# Mutating a Minibinder Against an HTH MerR-Type Domain-Containing Protein

The target, an HTH merR-type domain-containing protein: MSPVGPARSQQRARWGIGQVLSELRTDFPDVSISKIRFLETEGLVEPERTQSGYRKFSRADVERLRYVLSAQRDQYLPLRVIREHLDAMDRGLDPPAAAGEPARAPQSRPDPEADMVDDDAPDRLRMSRLELLASSGLTDEQLTAFVGYGLLSPVAGTDHYDGTALRVATTLAAMAGYGLEPRHVRAYKTAAERQVGLIGQVAAPYRAQRGGDAQARAADVVRHLGQLSVQLHAALVDQGLAGMR

The starting 63-residue binder: GLEELLEALKKAAEIASTEEVLLIIFKKIMRKYIKEGGGLDEGNPLVNEAYEMWVEIQKAKRQ

Predicted complex (target, then binder):
Amino acid sequence: MSPVGPARSQQRARWGIGQVLSELRTDFPDVSISKIRFLETEGLVEPERTQSGYRKFSRADVERLRYVLSAQRDQYLPLRVIREHLDAMDRGLDPPAAAGEPARAPQSRPDPEADMVDDDAPDRLRMSRLELLASSGLTDEQLTAFVGYGLLSPVAGTDHYDGTALRVATTLAAMAGYGLEPRHVRAYKTAAERQVGLIGQVAAPYRAQRGGDAQARAADVVRHLGQLSVQLHAALVDQGLAGMR
Amino acid sequence: GLEELLEALKKAAEIASTEEVLLIIFKKIMRKYIKEGGGLDEGNPLVNEAYEMWVEIQKAKRQ
């Protein structure tokens, strides 16, 4: 449902709280009746009441609940701040996050791990060892071991780690939570090194070509083969995991 | 708990050398707290204090 420019619809409130819960659990599996009641108590939604006292929610009420739940989950906003945003929107003011542009909730589901997503921008992040430990979840002993196995290393010429190192460290910490020790995952580094070597062999003739575009063409080959290598690995893992059913 | 969350946030403010690093660490702390059943429980003063501390740190870093 688009969160912007409501097509005017004055639907009467007609959904009971059970129906609302069922609708919301598609995107918010842990939502409870207690949660919805609490949000009403805090003034974030105002459903109508029947003469018997049952709550009845409109479509607009359900959309309001989706906004609140998304803001808590994805932006870590306390209810007080969410209430201020909703009050501003009710008065026709823009929320702080998006002046003049609507949120595109239907096209992307909020993901608590969005701040961990790789970007295409040059990696300017630099983290000390302590910062990497605090951000990744690795213990000091684990980081020492992974550095020793070559799975993690500082940026050349520095004692600081970049964003790629943070992604590797965070993934290794998660794997360790399942009981995978550093020696169990060492093979991932070996495999990556072999793949990088193969890509380099394929790209070398492109760098040797004459013309002003030779380095750009070689870089494109490296990038594309890197992407294909990840796609192939994922497909092979999927193939093998399907056999475990 | 509450004391553990506040201590982690104070440590993050001391450790982080830049606003970018601080944001990364803050998000990890809050995500862990949510996953460990702390939740964004409604009216939880710990969540409000953490957010207010974050806002003040952001203001100081922007100076």

The site has two parts. Binder helix 1 and early helix 2 meet target L125, M127, L130, E131, A134 and S135, while late helix 2 and helix 3 lie against the target's Y76–P78 loop and neighboring helices. All structures and binding effects here are computed, not measured. Each mutant is built from, and compared with, the best design so far, called the working design.

## 1. K28R and V47L

Binder K28, in helix 2, rests on target S135 and S136; V47, in helix 3, on P78. The binder carrying both mutations is predicted to outperform the starting design. The pose shifts, R28 also reaches G137, and L47 has no lasting contact. Arginine's longer reach may help, though the effects are not separated. This becomes the working design.

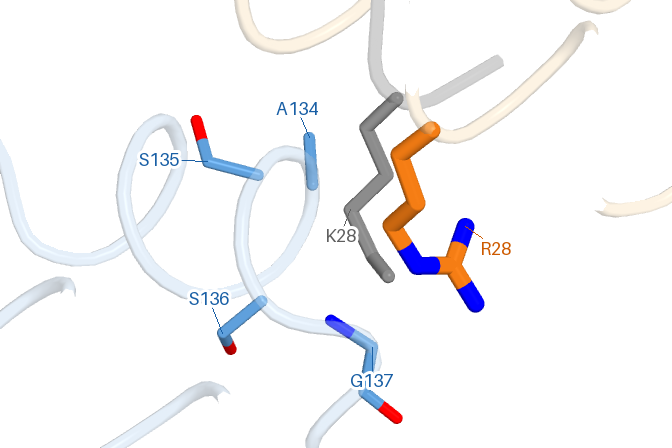
K28R beside target A134–G137, with the old side chain gray, the new orange and the target blue. These views use one predicted model apiece and draw its polar contacts as dashes; some don't hold up in repeat predictions, and the text doesn't count them.

## 2. I15E and I24L

Binder I15, in helix 1, lies against target L130 and E131; I24, in helix 2, against L125 and L166. The mutant shows greatly reduced predicted binding. No reliable pose emerges. Glutamate may replace hydrophobic packing with repulsion from target E131.

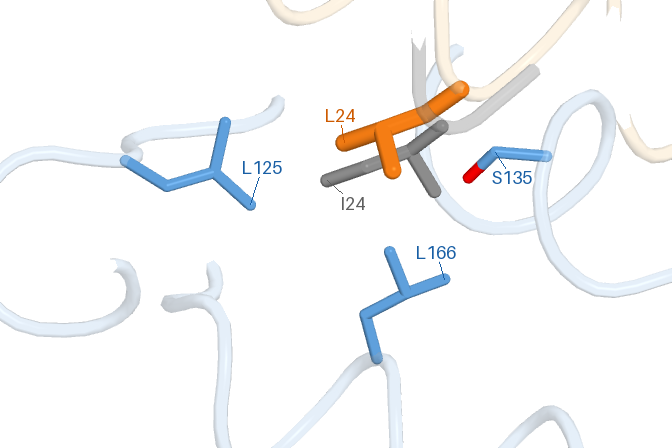
I24L near target L125, S135 and L166.

## 3. I25H and N48W

Binder I25, in helix 2, sits on target A134 and S135; N48, in helix 3, grazes P78. These mutations make a much looser binder in the prediction. Its placement is uncertain, and either ring could be too bulky.

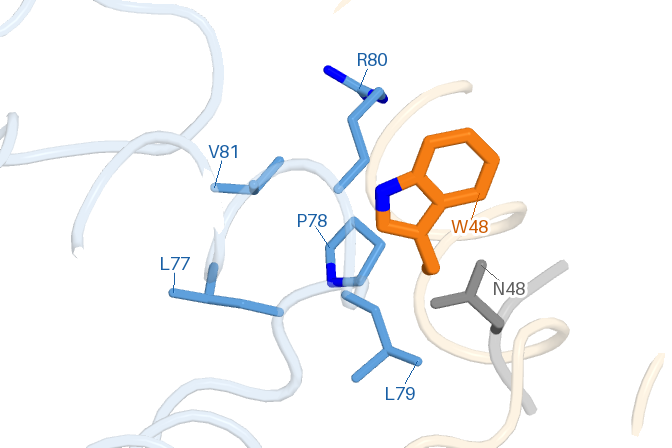
N48W, overlaid on the working pose, near target L77–V81.

## 4. I25R and V55S

Binder I25 covers target A134 and S135, while V55, in helix 3, brushes A99. The pair is predicted to be strongly affinity-lowering. The model finds no convincing complex; long, charged arginine may be a poor match for these small target residues.

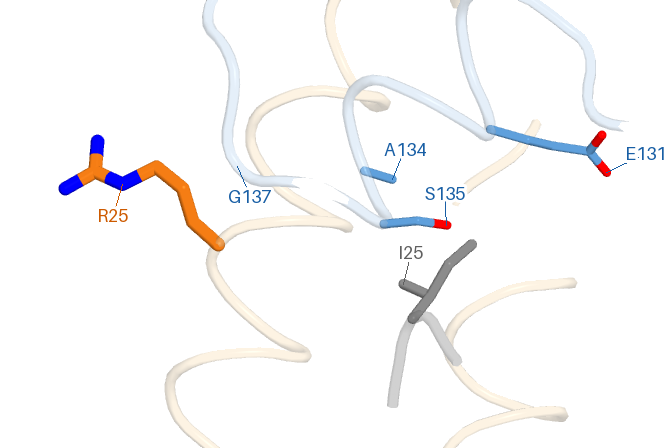
I25R, overlaid on the working pose, near target E131, A134 and S135.

## 5. D41Y and N48Q

In binder helix 3, D41 has no stable contact and N48 skims target P78. With these mutations, the target is expected to find a looser partner. In a shifted pose, Y41 meets target Q72 and Q48 brushes P78 and R80. These added contacts do not explain the decline.

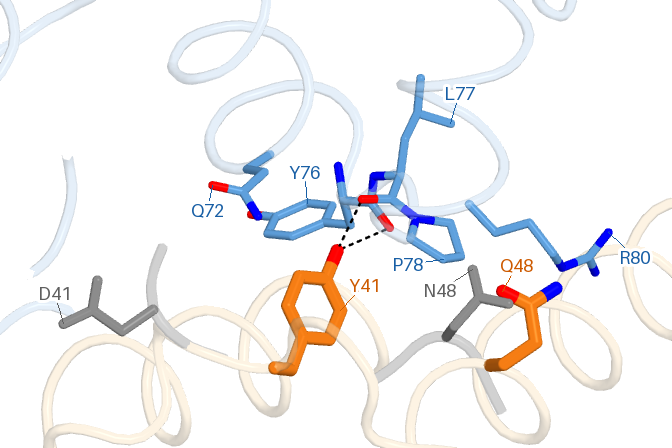
D41Y and N48Q near target Q72, P78 and R80, with the old binder overlaid on the new pose.

## 6. I25V and K27H

In binder helix 2, I25 touches target A134 and S135, and K27 touches Y76. This mutant is predicted to underperform the working design. Both positions keep their partners as the pose moves. Valine, one carbon smaller, may fill the space less well.

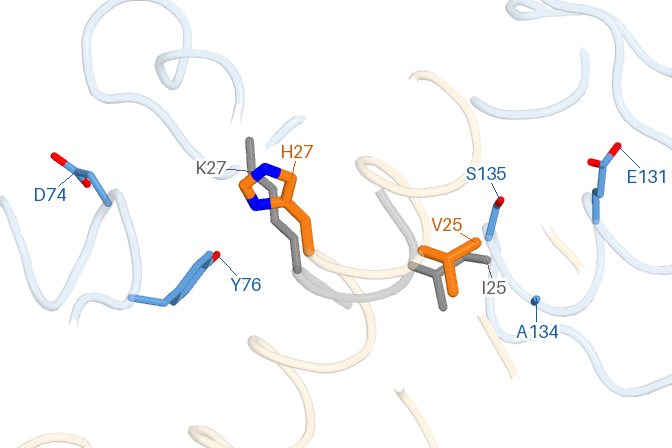
I25V and K27H near target Y76, A134 and S135.

## 7. E20Q and V21G

In binder helix 2, E20 leans on target L125, and V21 on M127 and E131. The mutant shows reduced predicted binding. The binder shifts; Q20 retains L125, but G21 only grazes M127. Glycine probably sacrifices both packing and helix stability.

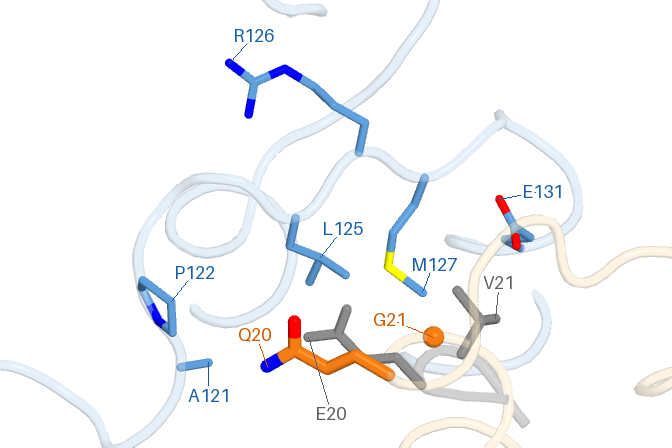
V21G and E20Q near target L125, M127 and E131.

## 8. I15Y and E20D

Binder I15 contacts target L130 and E131, and E20 contacts L125. The mutations are predicted to loosen binding greatly. No dependable pose results. Both mutants at position 15 suggest a preference for aliphatic packing, although the shorter D20 may contribute here.

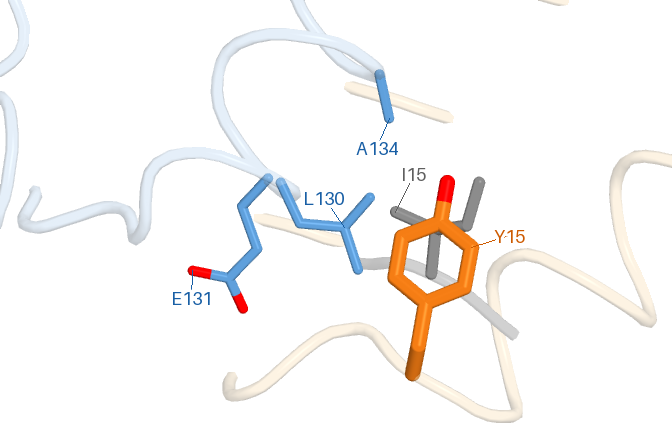
I15Y near target L130, E131 and A134.

## 9. A16N and I25L

Binder A16, in the loop after helix 1, lightly touches target E131; I25 rests on A134 and S135. The prediction classes this pair as strongly affinity-lowering. Its pose is unresolved. Leucine matches isoleucine in size but branches differently, so shape may matter, unless N16 is responsible.

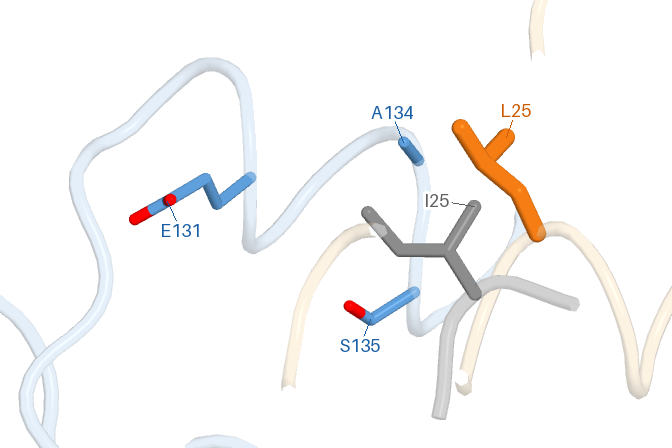
I25L, overlaid on the working pose, near target E131, A134 and S135.

## 10. I25V and R62K

Binder I25 lies on target A134 and S135. R62, ending helix 3, hydrogen-bonds to the target's A99 backbone and forms a salt bridge with E101. The target is predicted to find this mutant a looser partner. V25 keeps its neighbors in a shifted pose, while K62 loses both interactions, perhaps because lysine lacks arginine's reach and multiple hydrogen-bond donors.

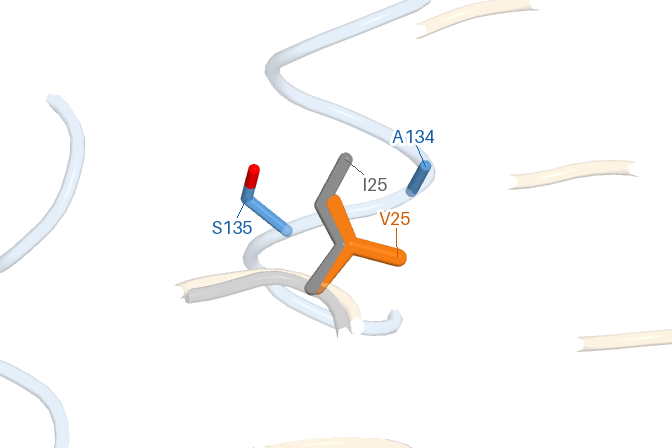
I25V near target A134 and S135, with the old binder overlaid on the new pose.

## 11. I34V and L40F

Binder I34, in helix 2, touches target Y76; L40, in helix 3, skims K35 and R73. The mutant roughly matches the working design in predicted binding. V34 retains Y76, and F40 packs against target Q72 and Y76, with a backbone hydrogen bond to Q72. This region seems tolerant of different hydrophobic sizes. Neither mutation is kept.

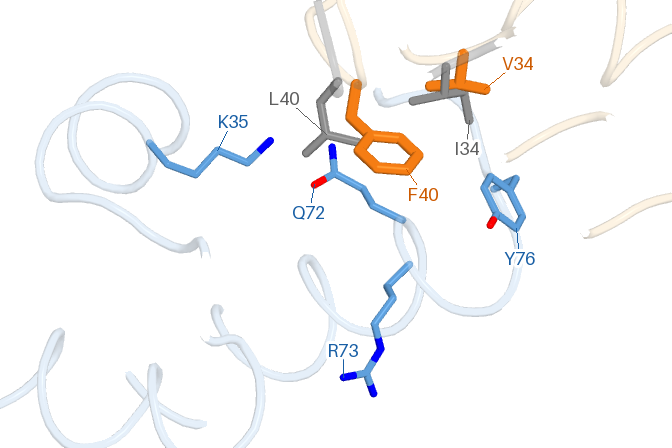
L40F and I34V near target Q72 and Y76, with the old binder overlaid on the new pose.

## 12. L40F and Q58R

In binder helix 3, L40 grazes target K35 and R73, and Q58 grazes A99. Predicted binding is essentially unchanged. The pose shifts, F40 meets target Q72, and R58 brushes A98, A99 and E101 without a salt bridge. Such contacts apparently add little, and the working design stands.

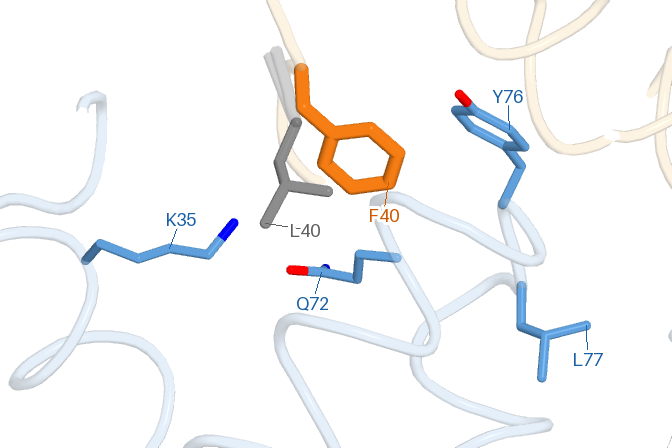
L40F near target K35, Q72 and Y76, with the old binder overlaid on the new pose.

## 13. V21F and Y51W

Binder V21 sits against target M127 and E131; Y51, in helix 3, against L77 and P78. The result is a far looser binder by prediction. It has no trustworthy pose. Enlarging two already packed side chains may crowd both parts of the site.

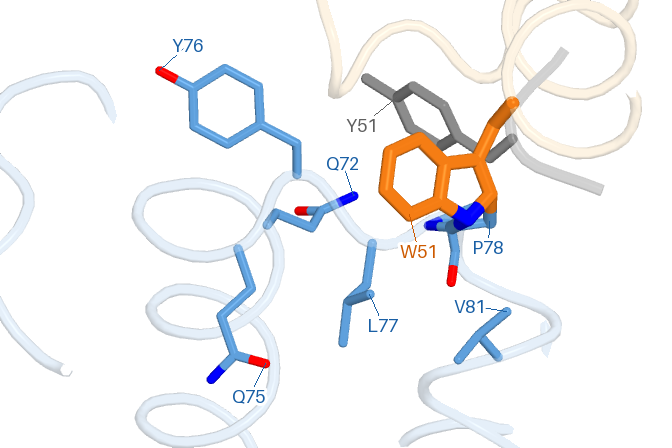
Y51W near target Y76, L77, P78 and V81.

## 14. R28I and Y51W

Binder R28 spans target S135–G137, and Y51 covers L77 and P78. The pair is computed to be strongly affinity-lowering. Again no clear pose forms. The shared tryptophan is suspect, but isoleucine also removes arginine's reach and polarity.

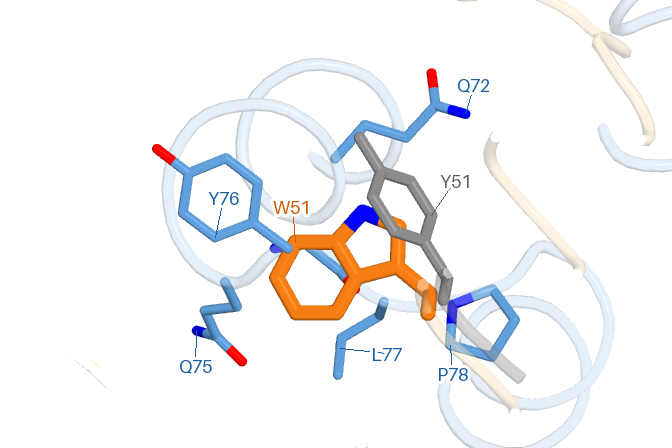
Y51W, overlaid on the working pose, near target Y76, L77 and P78.

## 15. I24N and G43Y

Binder I24 contacts target L125 and L166; G43, in helix 3, has no steady partner. With these mutations, the target is expected to find a much tighter partner. N24 retains only L166 and Y43 makes no lasting contact, so neither directly explains the gain. The pose shifts, bringing binder L23 onto target V81 and F26 from Y76 onto P78. Replacing flexible glycine may steady helix 3. This becomes the working design.

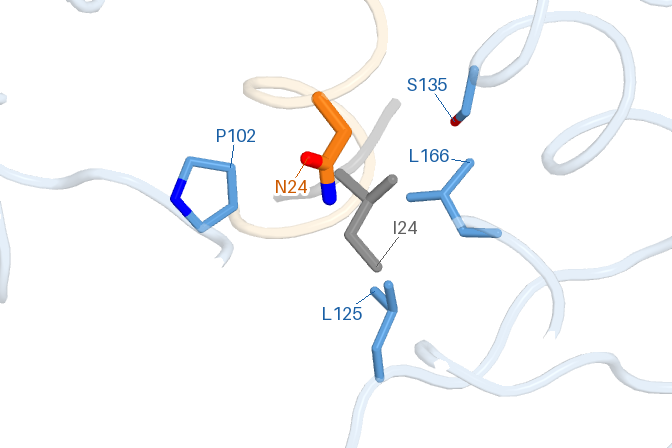
I24N near target L125, S135 and L166.

## 16. L47E and N48K

In the current pose, binder L47 rests on target P78 and N48 hydrogen-bonds to the L79 backbone. The mutant is predicted to fall far below the working design in binding. E47 keeps P78 and bonds to L79, while K48 forms a salt bridge with target E42. However, the binder shifts, K27 loses its hydrogen bond to target Q75, and L40 leaves R73 and Y76. These losses may outweigh the new bonds.

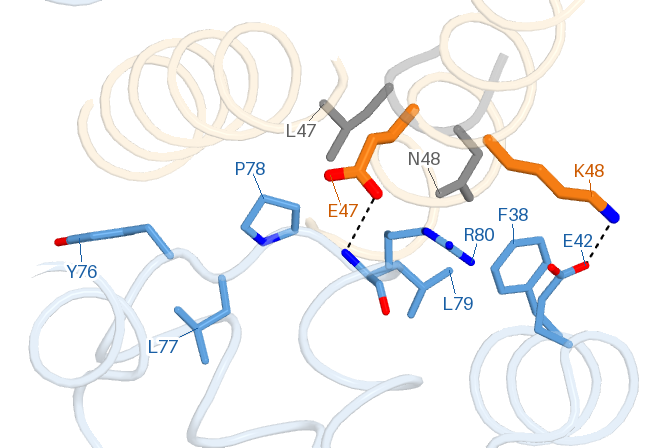
L47E and N48K near target F38, E42, P78 and L79.

## 17. E19F and I34M

In binder helix 2, E19 lies near the like-charged target E84, and I34 brushes Y76. The mutant shows sharply reduced predicted binding. F19 meets target V81 and A97, and M34 packs against Y76, but binder L23 loses P78 and V81, and V55 loses R80. The phenylalanine may displace useful packing even as it removes repulsion.

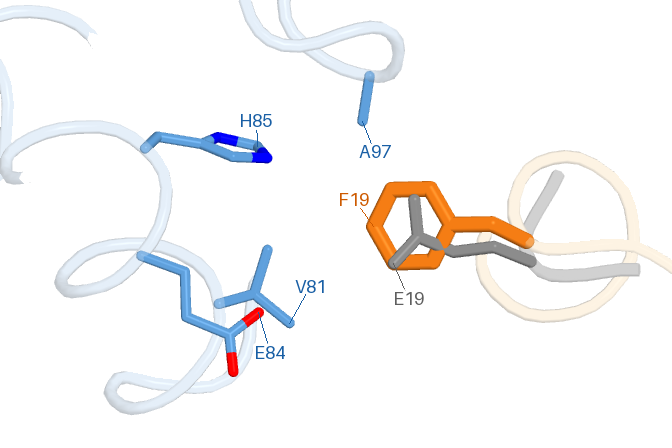
E19F near target V81, E84 and A97.

## 18. N24I and N44L

Binder N24 touches target L166; N44, in helix 3, skims K35 and Q72. The mutations make a tighter binder in the prediction. Restored I24 contacts target A99, G100, L125, S135 and L166, while L44 takes over Q72 from binder L40. Broader hydrophobic packing is a plausible cause, and suggests that the previous gain owed more to Y43 than to N24. Both mutations are kept.

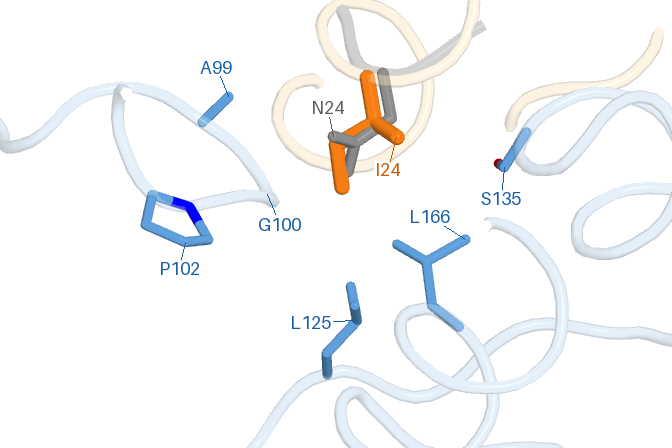
N24I near target A99, G100, L125, S135 and L166.

## What the predictions favor

The best design is mutant 18: GLEELLEALKKAAEIASTEEVLLIIFKRIMRKYIKEGGGLDEYLPLLNEAYEMWVEIQKAKRQ

It differs from the start by K28R, G43Y, N44L and V47L, and is predicted to bind far better, with a confidently modelled interface.

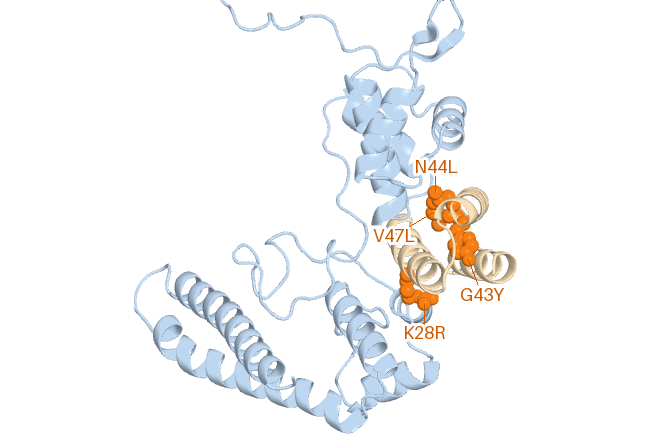
The final complex, with the target pale blue, the binder pale orange and side chains that differ from the start as orange spheres.

Because mutations came in pairs, individual preferences remain inferences. Against the target's L125–S135 region, the predictions favor branched hydrophobic residues: binder I15, V21, I24 and especially I25, where every replacement accompanies a decline. Position 24 also accommodates asparagine. Binder R28 supplies a long polar side chain that bonds to the target's A134 backbone.

Around target Y76–V81, they favor nonpolar and aromatic packing from binder L23, F26, L47 and Y51, with L44 on nearby Q72. Polar links complete the interface: binder S17 to target E131, K27 to Q75, R31 to E101, D41 to K35, N48 to the L79 backbone and E52 to R80. Tyrosine appears preferable to glycine at binder position 43, despite having no steady target contact.

The predictions argue against charge or aromatic bulk at binder position 15, glycine or phenylalanine at 21, tryptophan at 51, charging 47 and 48 together, and new contacts that come at the expense of existing packing.